# Shaping a minibinder against a bacterial uracil-DNA glycosylase-like protein

A leucine set in a loop, between a proline and an asparagine, is the landmark of this binding site. The target is a bacterial uracil-DNA glycosylase-like domain-containing protein, and the binder is a helical miniprotein of 63 residues.

Target sequence: MNVFEEIKQAIMADPMNEAFTQRGVEPLFRASKDARIALVSQAPGRKTEETNLIWNDPSGDRLRKWMGLSRDVFYDTHSVAHVPMDFYYPGKAKSGDKPPRKGFAEKWHPLLMEEMPNIETIIVVGGYAQKHYLGSRREKNLTETVRQFQQYLPDYLPLVHPSPLNTGWMKKNPWFEAEVIPVLQALIQSNL

Starting binder: MIYKTEEEALEAVKAYISGEAKDYAGVVKFLQAVFGAKDEDEVLNVHFSEEELLEYVRKYMRQ

That leucine is target L165, and binder Y16, F48 and L53 initially gather around it. Binder helix 3 reaches target Q42, G127 and L142, while helix 4 meets the target loop from K92 to D97. All structures and outcomes here are predictions, and none has been checked by experiment. Each step makes one or more replacements in the incumbent, the best design so far, and is judged against it.

## Step 1: S18A/D41P

Binder S18, in helix 1, only grazes target T167. Binder D41, in helix 3, lies against target N141 and L142 and hydrogen-bonds to the L142 backbone. The variant ranks lower and is dropped. It has no reliable pose, but proline cannot reproduce the carboxylate's hydrogen bond and may distort the helix.

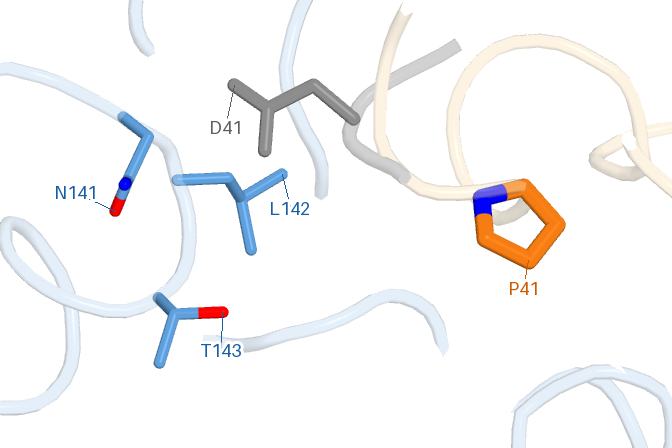
D41P laid onto the incumbent's pose, with the old side chain gray, the new one orange, and target N141, L142 and T143 blue. In every panel, a dashed line is a polar contact in that particular model; the text follows the consensus of the predictions, so the two can differ.

## Step 2: I17L/D41Y

Binder I17, in helix 1, touches target P164 and hydrogen-bonds through its backbone to T167, while binder D41 holds the target L142 backbone. The predicted effect is strongly negative, and the incumbent stays. No dependable pose emerges. A bulky ring may fit poorly where aspartate sat, although binder L17 could share the blame.

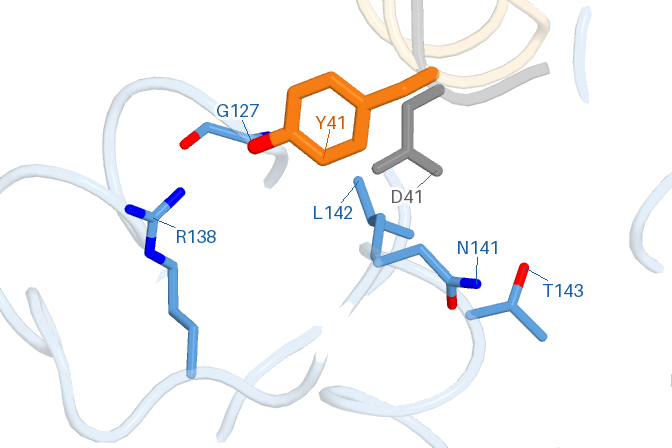
D41Y beside target R138, N141, L142 and T143.

## Step 3: Y16E/I17M

Binder Y16, in helix 1, rests on target L165 and G168 and hydrogen-bonds to their backbones; its neighbor I17 meets target P164. The ranking is essentially unchanged, so neither replacement is kept.

Binder E16 still touches target L165 and bonds to G168, and binder M17 spans target P164 and L165. A new hydrogen bond from the binder G19 backbone to target K171 may offset the lost salt bridge between binder E52 and target K92.

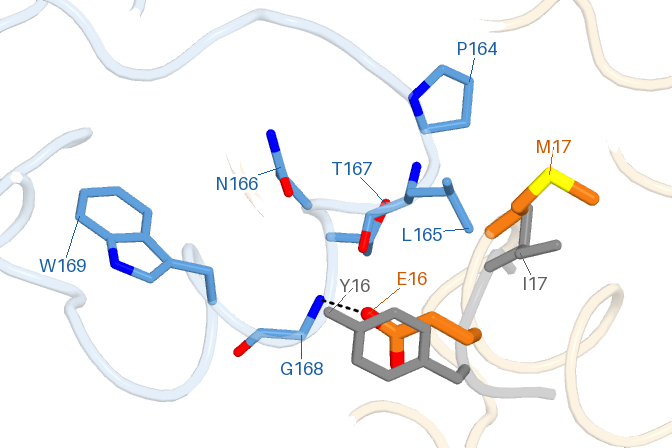
Y16E/I17M along target P164 to W169.

## Step 4: Y24L/Y56F

Binder Y24, in helix 2, contacts target G168 and K171. Binder Y56, in helix 4, covers target K94 to G96 and hydrogen-bonds to the G96 backbone. The pair underperforms in silico and is set aside. Without a trustworthy pose, losing the ring at 24 and losing the hydroxyl at 56 are both plausible causes.

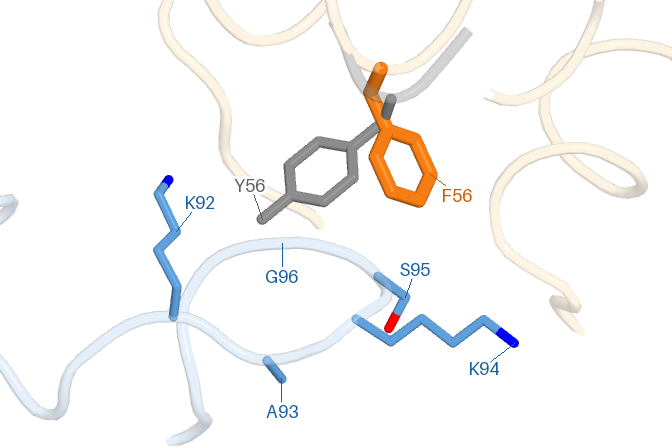
Y56F beside the target loop from K92 to G96.

## Step 5: D41V/F48T

Binder D41 bonds to the target L142 backbone, and F48, in a binder loop, leans on target S95, G96 and L165. The calculation disfavors the variant, leaving the incumbent in place. Its pose is uncertain. Like proline and tyrosine, valine removes the carboxylate at 41, suggesting that this group matters, though each comes with a second replacement.

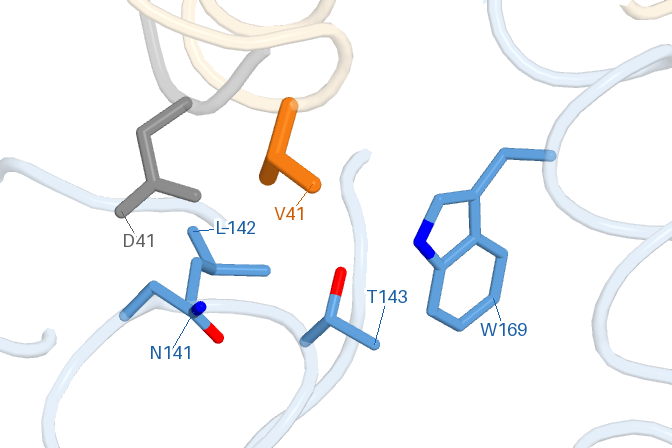
D41V near target N141, L142, T143 and W169.

## Step 6: N45L

Binder N45, in helix 3, hydrogen-bonds to the target G127 backbone, touches Y128, and bonds through its own backbone to target Q42. Leucine is predicted to diminish binding and is not kept. The binder cannot be placed reliably, but the two side chains are similar in size, so loss of the polar amide is the likely cost.

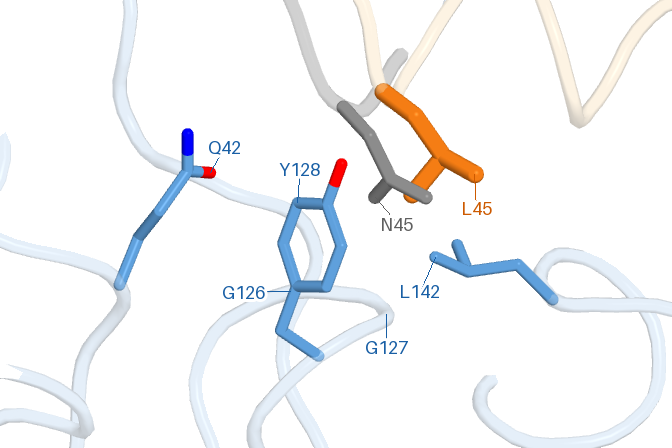
N45L among target Q42, G127, Y128 and L142.

## Step 7: Y16L

Binder Y16 lies over target L165 and G168, hydrogen-bonded to both backbones. Leucine is predicted to boost binding greatly, and this variant becomes the incumbent.

Binder L16 sits against target G168, with a hydrogen bond joining their backbones. Binder F35 now reaches target S95, while binder L44 loses its packing against target N166. Glycine leaves the target backbone exposed, and a compact hydrophobic side chain probably lets helix 1 settle against it better than a ring does.

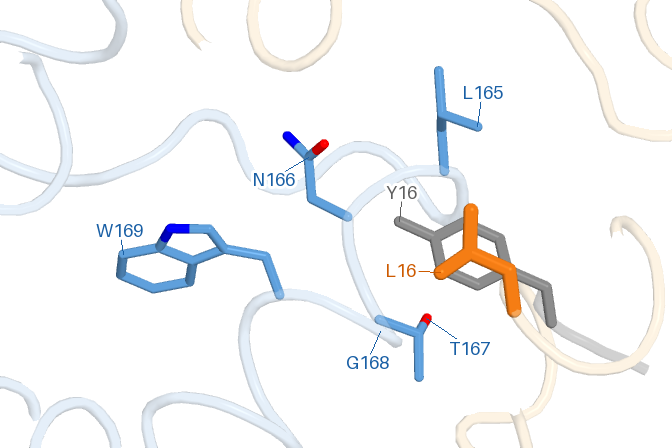
Y16L facing target L165 to W169.

## Step 8: L16Y/I17M

Binder L16 is paired with target G168, and binder I17 contacts target P164 and T167. This combination ranks lower, so L16 and I17 remain.

The tyrosine regains its bonds to the target L165 and G168 backbones, but binder M17 only brushes target P164 and T167, and binder F35 leaves target S95. Giving up the close backbone pairing at 16 is the likely penalty.

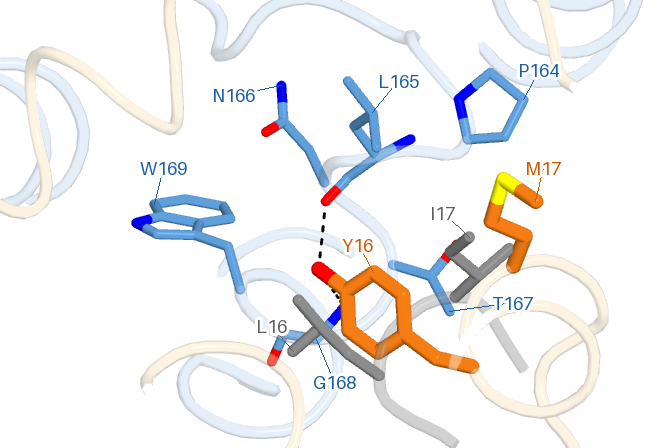
L16Y/I17M with target P164, L165, T167 and G168.

## Step 9: I17M/Y56Q

Binder I17 touches target P164 and bonds to T167, while binder Y56 now contacts only target K94. The variant outperforms the incumbent in silico, and both replacements are carried forward.

Binder M17 shifts onto target L165 and keeps the backbone bond to T167. Binder Q56 stays against target K94 and adds a hydrogen bond to its backbone. Flexible methionine may suit the leucine, and an amide the loop backbone, but their contributions cannot be separated.

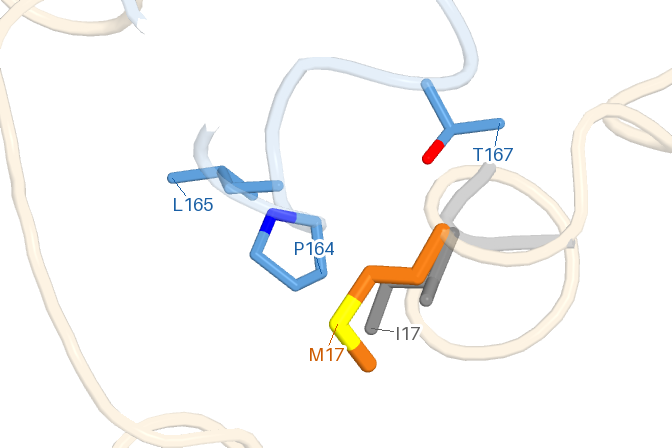
I17M next to target P164, L165 and T167.

## Step 10: G19L/Y24I

G19, in a binder loop, lightly touches target T167 and K171, and binder Y24 now spreads across target G168, W169 and K172. The pair is heavily disfavored by the calculation and discarded. No convincing pose results. The loop may need glycine's flexibility, or isoleucine, like leucine earlier, may cover too little of the surface beneath the ring.

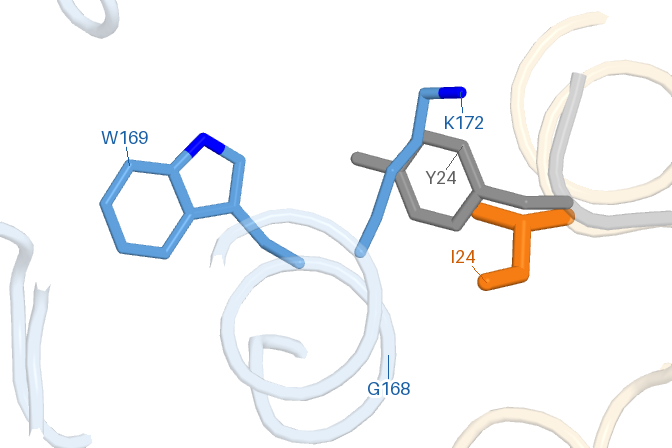
Y24I laid onto the incumbent's pose, with target G168, W169 and K172.

## Step 11: M17L/H47N

Binder M17 meets target L165 and T167. H47, in a binder loop, nestles against target Q42 and H161, hydrogen-bonds to Q42, and pairs backbones with target D97. The predicted effect is negative, and the incumbent holds.

Binder L17 preserves methionine's contacts. Binder N47 still touches target H161 but trades Q42 for bonds to S59 and D97, while the binder N45 backbone gains a bond to target Q42. The new bonds may not compensate for the missing histidine ring.

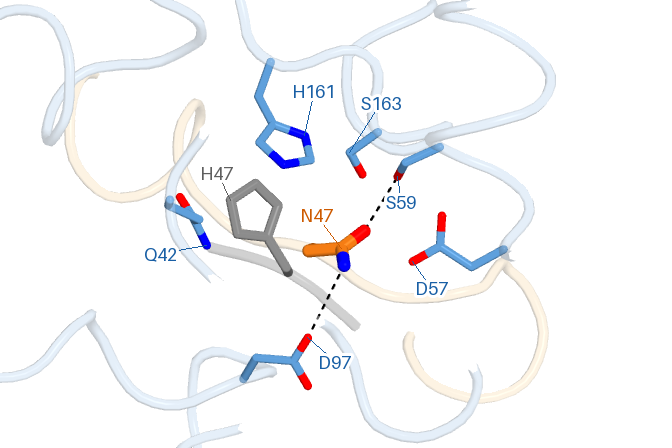
H47N among target Q42, S59, D97 and H161.

## Step 12: F48D/L53V

Binder F48 lies along target S95 and G96, and binder L53, in helix 4, now scarcely reaches target L165. The variant ranks higher and takes over as the incumbent.

Binder D48 forms a salt bridge with target K92, contacts G96 and D97, and hydrogen-bonds to the D97 backbone despite that residue's like charge. Binder V53 and L31 close on target L165 as binder F35 leaves it for target G96, and binder M17 adds target P164. Binder H47 loses its backbone bond to target D97, and binder Q56 its packing against target K94. The charge pairing, the repacking around the leucine, or both could explain the gain.

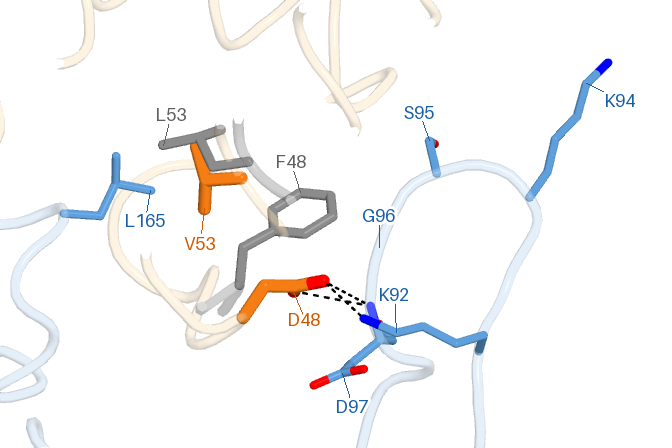
F48D/L53V with target K92, G96, D97 and L165.

## Step 13: N45Y/E52Q

Binder N45 bonds to target G127 and Q42. Binder E52, in helix 4, forms salt bridges with target R46 and K92, close to the acidic D97. These replacements are predicted to diminish binding sharply and are dropped.

Binder Y45 touches target G127, Y128 and L142 but lacks the G127 hydrogen bond, and binder Q52 exchanges its salt bridges for a bond to target D97. Binder D48 also loses its salt bridge, and L44 and H47 lose hydrogen bonds, although Q56 gains one. The damage probably reflects this wider unraveling of the polar network.

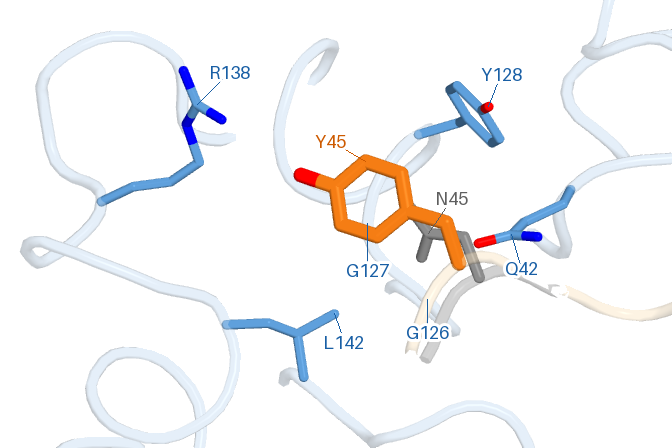
N45Y against target Q42, G127, Y128 and L142.

## Step 14: E40F/H47N

Binder E40, in helix 3, skims target T143 and W169. Binder H47 touches target H161 and bonds to Q42 and the A43 backbone. The variant underperforms in silico, so the incumbent remains.

Binder F40 rests on target W169, and binder N47 redirects its hydrogen bonds to target D97 and H161. Both variants carrying N47 lose ground, which hints that histidine fits better, though neither isolates it.

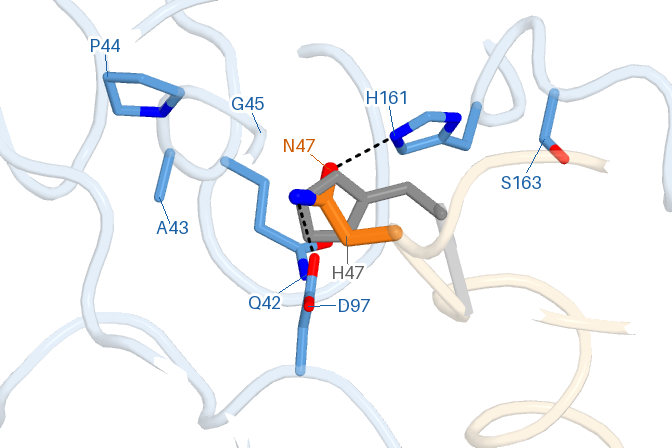
H47N surrounded by target Q42, A43, D97 and H161.

## Step 15: E40T

Binder E40 makes only glancing contact with target T143 and W169. Threonine is disfavored by the calculation, and glutamate stays. T40 has no lasting target contact, and binder H47 loses its bond to the target A43 backbone. The local contacts do not explain the result; a beta-branched residue may unsettle helix 3.

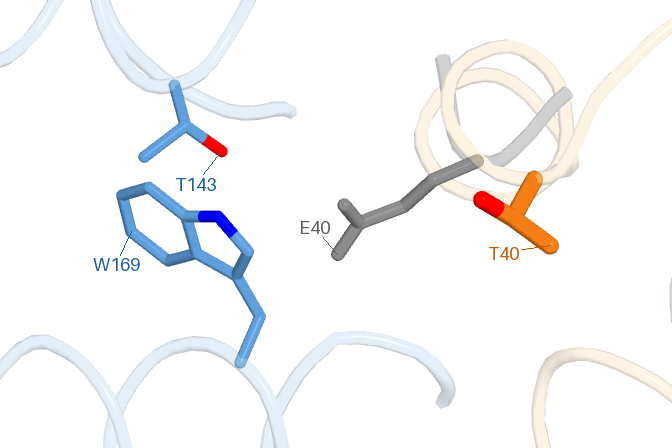
E40T near target T143 and W169.

## Step 16: Y24W

Binder Y24 covers target G168, W169 and K172. With tryptophan the design ranks lower, so tyrosine is retained. W24 touches the same residues, leaving the contacts uninformative, though the larger ring may fit less comfortably.

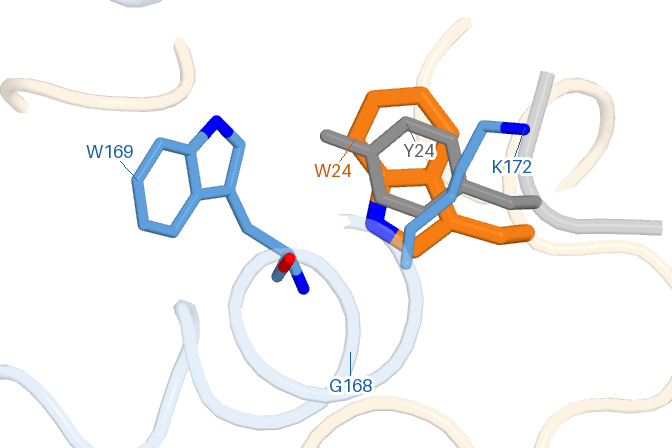
Y24W over target G168, W169 and K172.

## The final design

The best design is the incumbent from step 12. It carries Y16L/I17M/F48D/L53V/Y56Q, ranks far higher than the start, and has a confidently predicted interface.

Final binder: MIYKTEEEALEAVKALMSGEAKDYAGVVKFLQAVFGAKDEDEVLNVHDSEEEVLEQVRKYMRQ

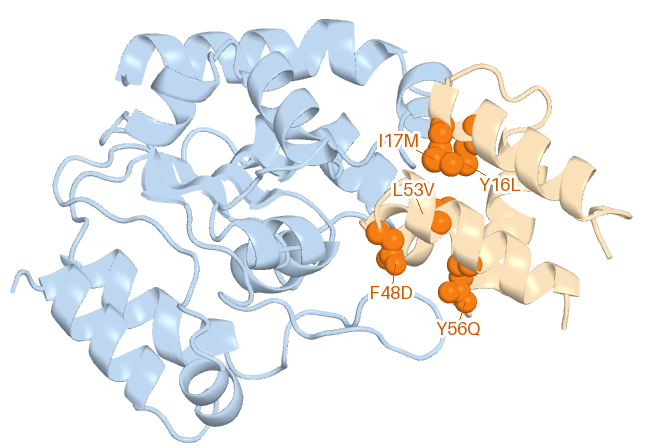
The final complex, with the target pale blue, the binder pale orange, and side chains that differ from the start as orange spheres.

## What this target wants from a binder

The predictions favor nonaromatic hydrophobic side chains around target L165, supplied by binder M17, L31, V46 and V53. The clearest single preference is leucine at binder position 16, whose backbone pairs with target G168. Nearby, tyrosine at binder position 24 covers target G168, W169 and K172; tryptophan ranks lower, as do the paired replacements that put leucine or isoleucine there.

Elsewhere the calculation favors polar groups that meet the target's backbone: binder D41 at target L142, N45 at target G127, and H47 at target A43, with a further bond to Q42. Acidic binder residues at 48 and 52 pair with target K92, and E52 also with target R46, apparently tolerating the nearby D97. Glutamine is accommodated at binder position 56, beside the same target loop.

The predictions argue against exchanging N45 for a hydrophobic residue or E40 for threonine. Less directly, because the evidence comes from paired replacements, they also discourage giving up binder G19, D41, H47 or the charge of E52.